A nanobody against a stress-response barrel protein from Vibrio

The target is a stress-response A/B barrel domain-containing protein from Vibrio, and the chain shown may be a single domain of it.

Target sequence: MKTYNVFYSVKQGVSSEQVSKLTDEFIAQLRTHELVESAASSRIVNKGNFPEMPDFHLAVNFKDQAQMDASFHTIRLSLMTTYPHADLMRSVADFKVTFSESLSDLPVA

Starting nanobody: QVQLVESGGGLVQAGGSLRLSCAASGRTYYLGTQGWFRQAPGKEREIVGAINWFPDTTYYADSVRGRVTISRDYAQNTVYLQMNSLKPEDTAVYYCAASTIQSSTIKTRREEYNYWGQGTQVTVSS

Structure prediction before any mutation:
Amino acid sequence: MKTYNVFYSVKQGVSSEQVSKLTDEFIAQLRTHELVESAASSRIVNKGNFPEMPDFHLAVNFKDQAQMDASFHTIRLSLMTTYPHADLMRSVADFKVTFSESLSDLPVA
Amino acid sequence: QVQLVESGGGLVQAGGSLRLSCAASGRTYYLGTQGWFRQAPGKEREIVGAINWFPDTTYYADSVRGRVTISRDYAQNTVYLQMNSLKPEDTAVYYCAASTIQSSTIKTRREEYNYWGQGTQVTVSS
């Protein structure tokens, strides 16, 4: 499984309820277009020794590399500049992105 | 796993225009910022300008501000540098570069860039 991770906070003056709604609509859009294996958003409640950690995490899971490559192609061509993704990205403060993969999918050395 | 290939360099008369292209291949969704750098003989490589993939923001160095425009084509994974009102001092090797840092802040420092093209020569004759 391949995962696209976005960490973000809500812009000052923007409702976190509005951002949560946009996030849920984006996840629903990804599922309706069959672009992802699963997706979920969560609030980071204990930042530990990472005080700069944003408040929220969106995880988008793809079954394999082939699905991730194909889905990003579609997202960049059709979904990136339209509702709800564009509106969501205008509503968040400084985001950070990382990519991760399941350890169980890695070959044993 | 991203490759960058520049094209469009050449010889042009002062006052002329030239458009450089940077075609990216591979997993381009890892990229946050793409930029153009140049290096004249005997000088250090310097930024010309940069563009974030999202949000759609641009940066231009003071030496070229008002004379260059960076644009992109999402379908072809290509970034363009349109240069107008070219001067002999614009003569350099132009490099396409890309950063894997994805954030709302456009990256302008050379060390923030992970991928580099081979370069394309631009020569501006007086």

The site spans a helical stretch and a neighboring strand. The helical part offers polar Gln65, Asp69 and Arg76 alongside nonpolar Met68 and Phe72, and the strand includes Asp94, Phe95, Val97 and Phe99. Met80 and Met89 lie nearby. The nanobody meets the helical part mainly with CDR1, the methionines with CDR2 and the strand with CDR3. Its residues are numbered sequentially, without an antibody numbering scheme.

All structures and binding outcomes here are computed predictions, and none comes from an experiment. Each round makes two mutations in the parent, the best nanobody so far, which is replaced only when a variant improves on it.

Round 1 makes Y29F and Y30W in CDR1. Tyr29 hydrogen-bonds to the target's Gln65 and Asp69 and lies against Met68, Phe72 and Phe99, while Tyr30 touches Phe99. With these in place, the binder is predicted to underperform the parent. Both new rings keep the nonpolar contacts, but phenylalanine has no hydroxyl and the hydrogen bonds vanish. That is a plausible cost, though the larger tryptophan may contribute.

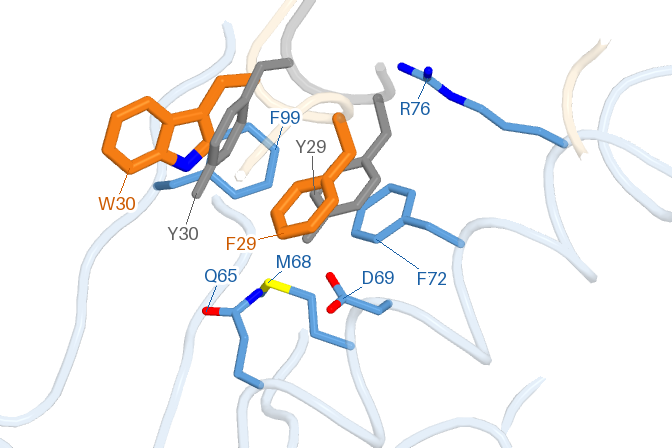
Y29F and Y30W near the target's Gln65, Asp69 and Phe99, with old side chains gray, new ones orange and target residues blue. Each close-up shows one of several predicted models, with close polar atoms joined by dashes; the text goes by what most predictions agree on, which may be fewer bonds.

Round 2 replaces the same tyrosines, which share the target's Phe99, through Y29R and Y30R. The variant shows a large loss of predicted affinity. No reliable binding pose emerges. Flexible, charged side chains are probably poor substitutes for rings on this largely nonpolar patch, even with the target's Asp69 close by.

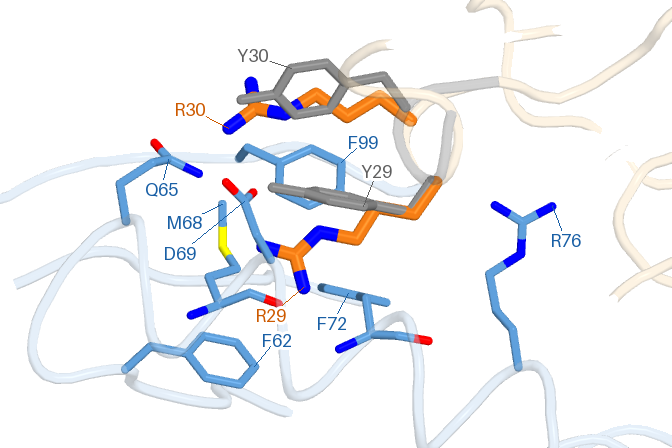
Y29R and Y30R laid onto the parent's pose, near the target's Met68, Asp69, Phe72 and Phe99.

Round 3 pairs R27N in CDR1 with S104F in CDR3. Arg27 rests against the target's Gln65 and forms a salt bridge with Asp69; Ser104 hydrogen-bonds to Asp94 and touches Phe95. The change seems to hurt badly in the model. The variant cannot be placed with confidence, so the cause is uncertain. Asparagine lacks arginine's charge and reach, and phenylalanine may crowd the strand.

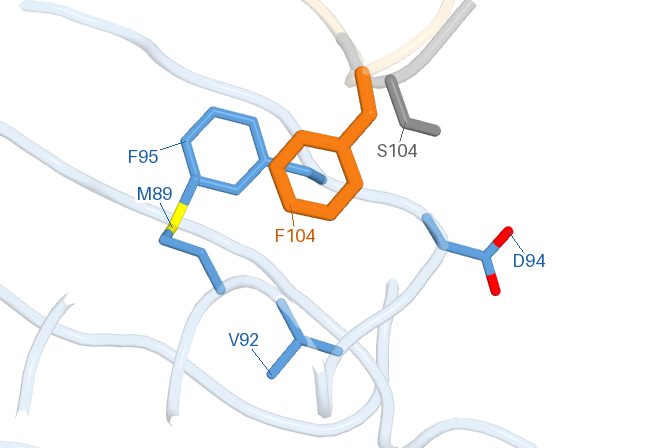
S104F beside the target's Met89, Val92, Asp94 and Phe95.

Round 4 introduces T28V in CDR1 and Q102I in CDR3. Thr28 hydrogen-bonds to the target's Arg76, and Gln102 lies against Val97. For this binder, the pair is predicted to help binding, and the variant becomes the parent. Val28 trades the hydrogen bond for packing against Arg76. Ile102 contacts both Val97 and Phe99, and backbone hydrogen bonds now join binder residues 102 and 104 to the target's Val97 and Phe95. Better nonpolar packing and strand-like pairing could explain the gain, though the two mutations cannot be separated.

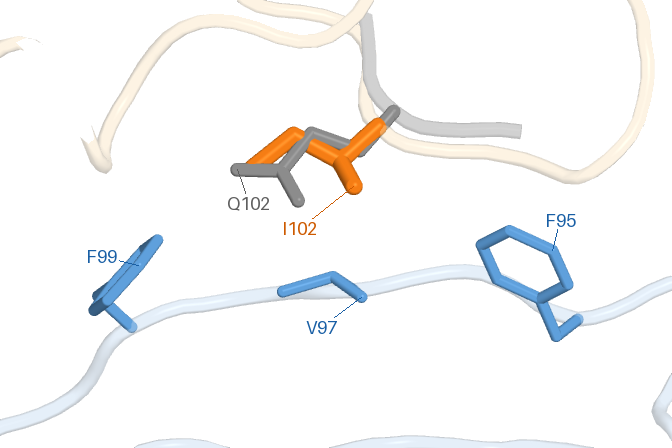
Q102I beside the target's Phe95, Val97 and Phe99.

Round 5 makes Y29I and Y30H, replacing the tyrosine that bonds to the target's Gln65 and Asp69 and its neighbor on Phe99. With these in place, the binder is expected to fall far short of the parent. Ile29 still touches the target's Met68, Phe72 and Phe99, and His30 touches Phe99, but the hydrogen bonds are gone and the binder's Val28 leaves Arg76. Nonpolar contact alone appears insufficient here.

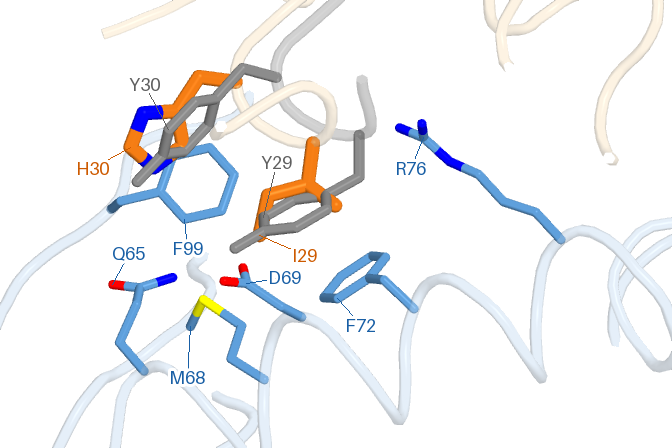
Y29I and Y30H near the target's Gln65, Met68, Asp69, Phe72 and Phe99.

Round 6 combines R27T with F54W in CDR2. Arg27 holds the salt bridge to the target's Asp69, and Phe54 sits against Met80 and Met89. The result is a loss of predicted affinity. Thr27 only grazes Gln65, and Trp54 exchanges Met80 for Ala86. The binder's Val28 and Ile102 also lose Arg76 and Phe99, respectively. Either the missing charge or the bulkier ring could be responsible.

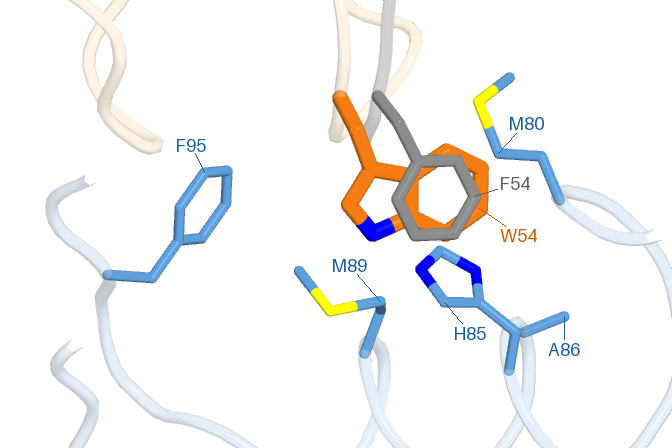
F54W among the target's Met80, His85, Ala86, Met89 and Phe95.

Round 7 makes I102W and S103Y in CDR3. Ile102 pairs with the backbone of the target's Val97 and contacts Val97 and Phe99, whereas Ser103 only brushes Phe95. The change seems to hurt predicted binding severely. Trp102 shifts to Met89 and Phe95, bonding to the latter's backbone, and Tyr103 hardly reaches Asp94. The binder's Pro55 and Ser104 both lose Phe95. The large rings apparently push the loop out of register with the strand.

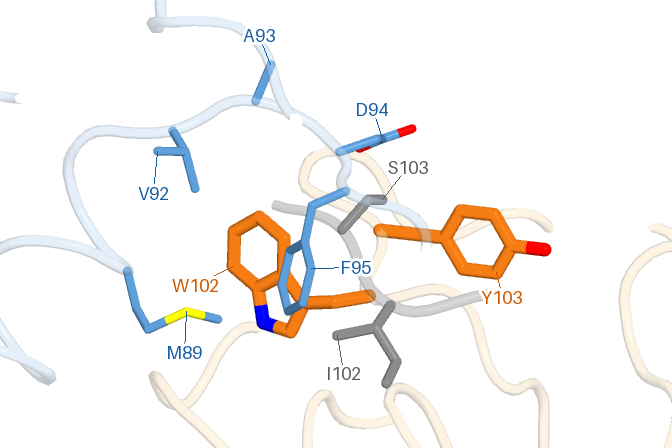
I102W and S103Y, with the parent laid onto the new pose, near the target's Met89, Asp94 and Phe95.

Round 8 brings I102Y and S104F. The old residues make the backbone bonds to the target's Val97 and Phe95, and Ser104 also bonds to the backbone of Asp94. For this binder, the pair hinders binding in the model. Tyr102 touches Phe95 and Val97, and Phe104 spreads over Met89, Val92, Ala93 and Phe95, but those hydrogen bonds disappear. Added nonpolar surface seems not to repay the lost pairing.

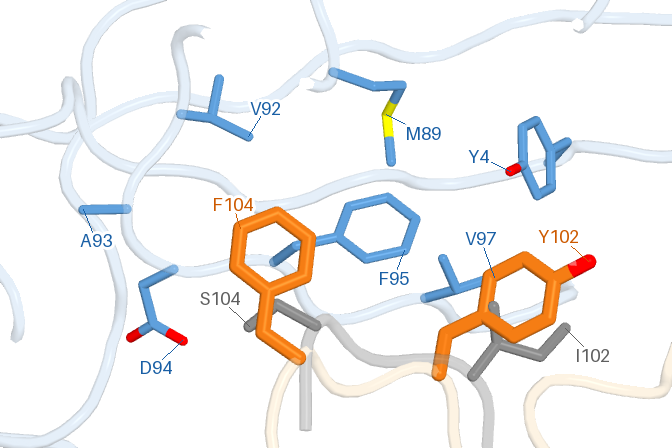
I102Y and S104F near the target's Met89, Val92, Ala93, Phe95 and Val97.

Round 9 changes the same strand-pairing residues through I102Q and S104G. With these in place, the binder is predicted to roughly match the parent, which is retained. Side-chain packing at both positions is lost, yet the backbone bonds to the target's Val97 and Phe95 survive, suggesting that the pairing matters more. The binder's Tyr29 also shifts from Gln65 and Met68 toward His73 and Arg76, so its bond to Gln65 appears dispensable in this setting.

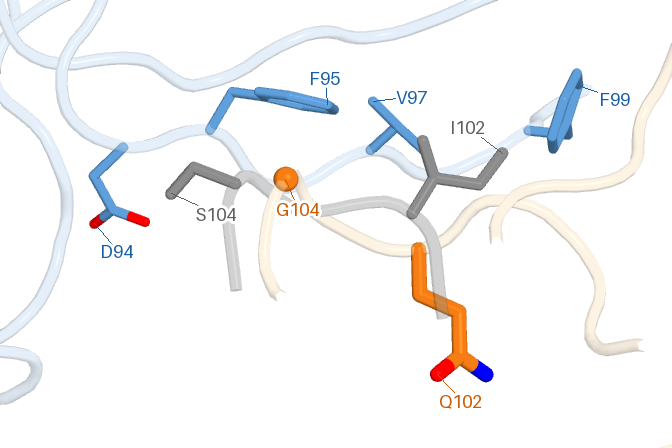
I102Q and S104G along the target's Asp94, Phe95, Val97 and Phe99.

Round 10 makes V28T and F54L. Val28 leans on the target's Arg76, and Phe54 on Met80 and Met89. Predicted affinity stays about level, and the parent stands. Thr28 hydrogen-bonds to Arg76, while Leu54 keeps both methionines and adds His85. Unless the effects cancel, position 28 can meet the arginine in either way, and position 54 needs no ring.

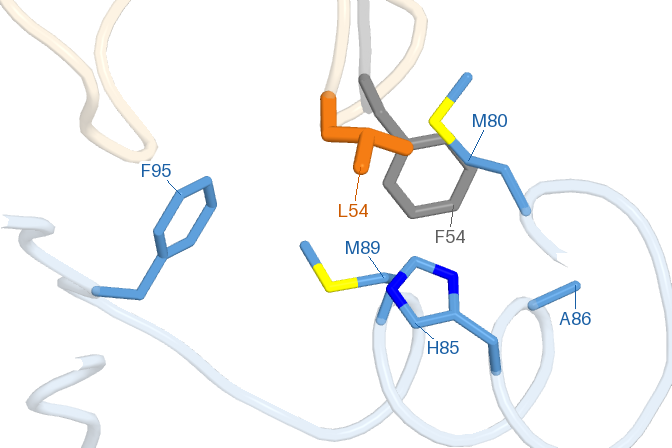
F54L among the target's Met80, His85, Met89 and Phe95.

Round 11 pairs Y29N with P55I in CDR2. Tyr29 spans the target's Gln65, Met68, Asp69, Phe72 and Phe99, and Pro55 touches Phe95. The change seems to hurt, as modelled. Asn29 contacts only Phe72 and His73, and Ile55 adds Met89. CDR1 rearranges, with Tyr30 taking over hydrogen bonding to Asp69. Asparagine is probably too short to cover the polar and nonpolar surface that tyrosine does.

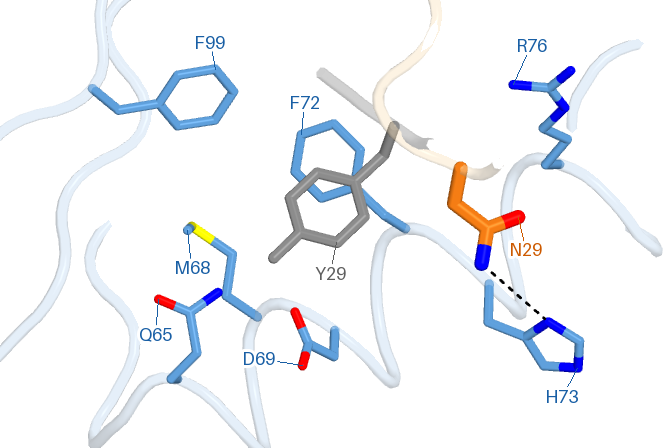
Y29N near the target's Gln65, Asp69, Phe72, His73 and Phe99.

Round 12 makes Y29H and S103M, replacing the tyrosine on the target's helix and a serine that skims Phe95. For this binder, the pair is predicted to hinder binding greatly. The model finds no dependable pose. Histidine is aromatic but smaller and more polar than tyrosine, which may be the difficulty, although a cost from methionine cannot be excluded.

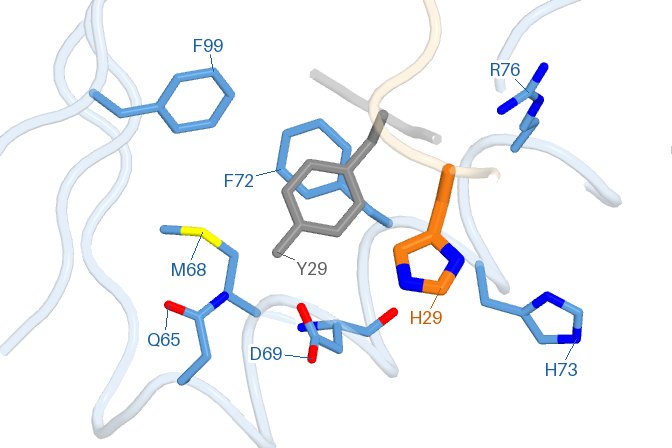
Y29H near the target's Gln65, Met68, Asp69, Phe72 and Phe99.

Round 13 introduces P55A and, in CDR3, Y113F. Pro55 rests on the target's Phe95, and Tyr113 makes no lasting contact with the target. With these in place, the binder is predicted to outbind the parent and takes its place. Ala55 keeps Phe95, and Phe113 stays off the interface. Elsewhere, the binder's Phe54 gains the target's Tyr4, and framework Tyr74 gains Arg76. Removing proline may let CDR2 settle differently, but the contacts do not show which mutation matters.

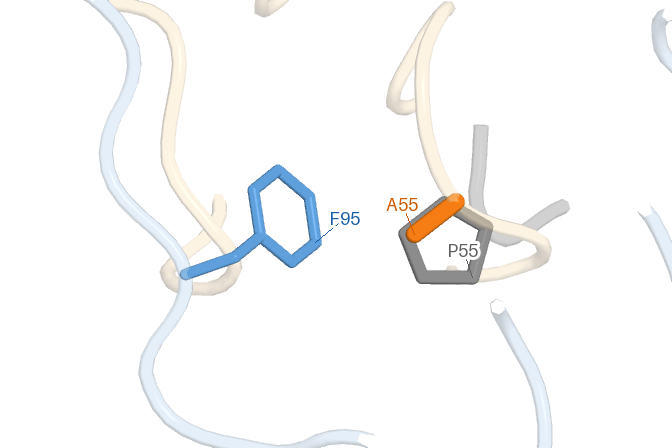
P55A beside the target's Phe95.

Round 14 combines R27N and Y29H, altering the residues that each engage the target's Gln65 and Asp69. The variant suffers a large drop in predicted affinity. Asn27 has no stable contact, and His29 retains only Phe72. The binder's Tyr30 moves onto Gln65 and Met68, apparently without making up for the lost hold on Asp69.

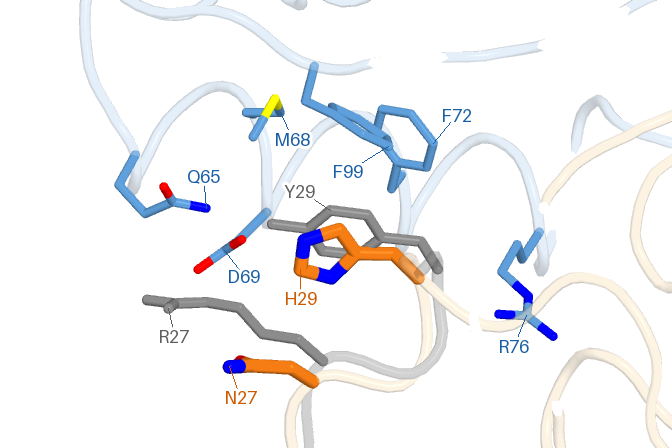
R27N and Y29H near the target's Gln65, Met68, Asp69 and Phe72.

Round 15 makes A55P and I102W. Ala55 touches the target's Phe95, and Ile102 bonds to Val97 while contacting Val97 and Phe99. The change seems to hurt a great deal in the prediction. Trp102 lies on Phe95 and Val97 without the backbone bond. Pro55 keeps Phe95, but the binder's Phe54 slides from Tyr4 and Phe95 to His85 and Met89. Disrupted pairing and a displaced CDR2 may both contribute.

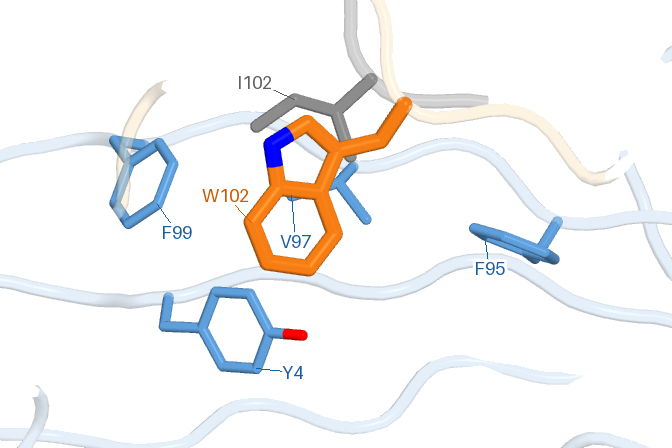
I102W near the target's Tyr4, Phe95, Val97 and Phe99.

Round 16 introduces F54S and A55V. Phe54 contacts the target's Tyr4, Met80 and Phe95, and Ala55 shares Phe95. For this binder, the pair is predicted to be about neutral, so the parent stays. Ser54 keeps only Phe95, while Val55 touches Phe95 and Met89. The larger valine may offset the missing ring.

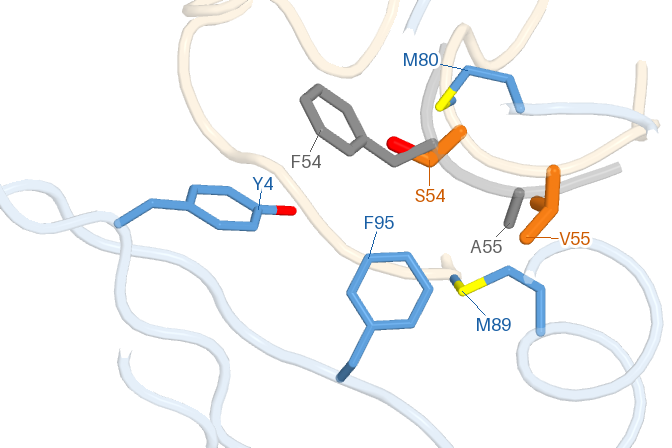
F54S and A55V among the target's Tyr4, Met80, Met89 and Phe95.

Round 17 makes F54Y and S104G. Phe54 lies among the target's Tyr4, Met80 and Phe95, and Ser104 packs against and hydrogen-bonds to Asp94 and Phe95. With these in place, the binder is predicted to outbind the parent, and both are kept. Tyr54 has the same partners as phenylalanine, and Gly104 bonds to Asp94 and Phe95 through its backbone. Glycine may ease the approach to the strand, but the contacts do not clearly explain the gain.

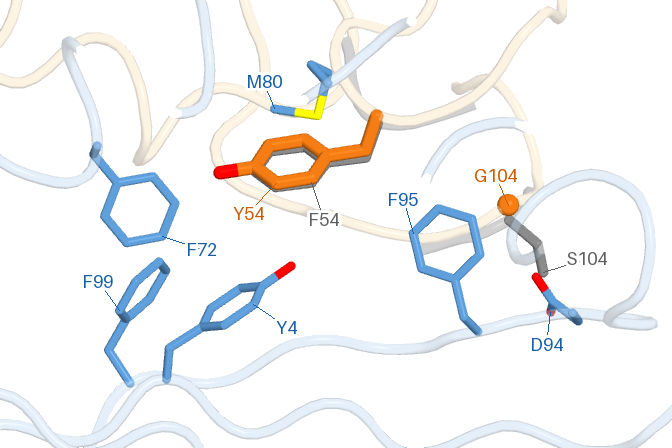
F54Y and S104G near the target's Tyr4, Met80, Asp94 and Phe95.

This variant is the best overall. It carries T28V, F54Y, P55A, Q102I, S104G and Y113F, has a confidently modelled interface, and is predicted to bind far better than the starting nanobody.

Final nanobody: QVQLVESGGGLVQAGGSLRLSCAASGRVYYLGTQGWFRQAPGKEREIVGAINWYADTTYYADSVRGRVTISRDYAQNTVYLQMNSLKPEDTAVYYCAASTIISGTIKTRREEFNYWGQGTQVTVSS

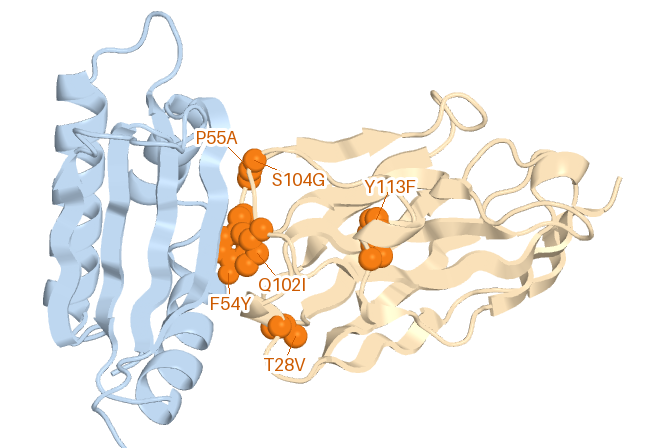
The final complex, with the target pale blue, the binder pale orange and side chains that differ from the start as orange spheres.

Because mutations come in pairs, preferences at single positions are inferences. On the target's helix, the predictions favor arginine at binder position 27, for the salt bridge to Asp69, and tyrosine at 29, whose hydroxyl reaches Gln65 and Asp69 while its ring covers Met68, Phe72 and Phe99. Every variant that replaces either residue, or the binder's Tyr30, fares worse. Position 28 accepts valine or threonine against the target's Arg76, which the binder's unchanged Trp53, Tyr74 and Asn77 also contact.

Along the strand, the predictions favor backbone pairing with the target's Phe95 and Val97, with isoleucine at binder position 102 and a small residue, glycine or serine, at 104. CDR2 is more tolerant, and the best design places tyrosine at 54 and alanine at 55 against the target's Phe95. The changes to avoid are those that give up Arg27 or Tyr29, or that put large aromatic side chains at binder positions 102 to 104.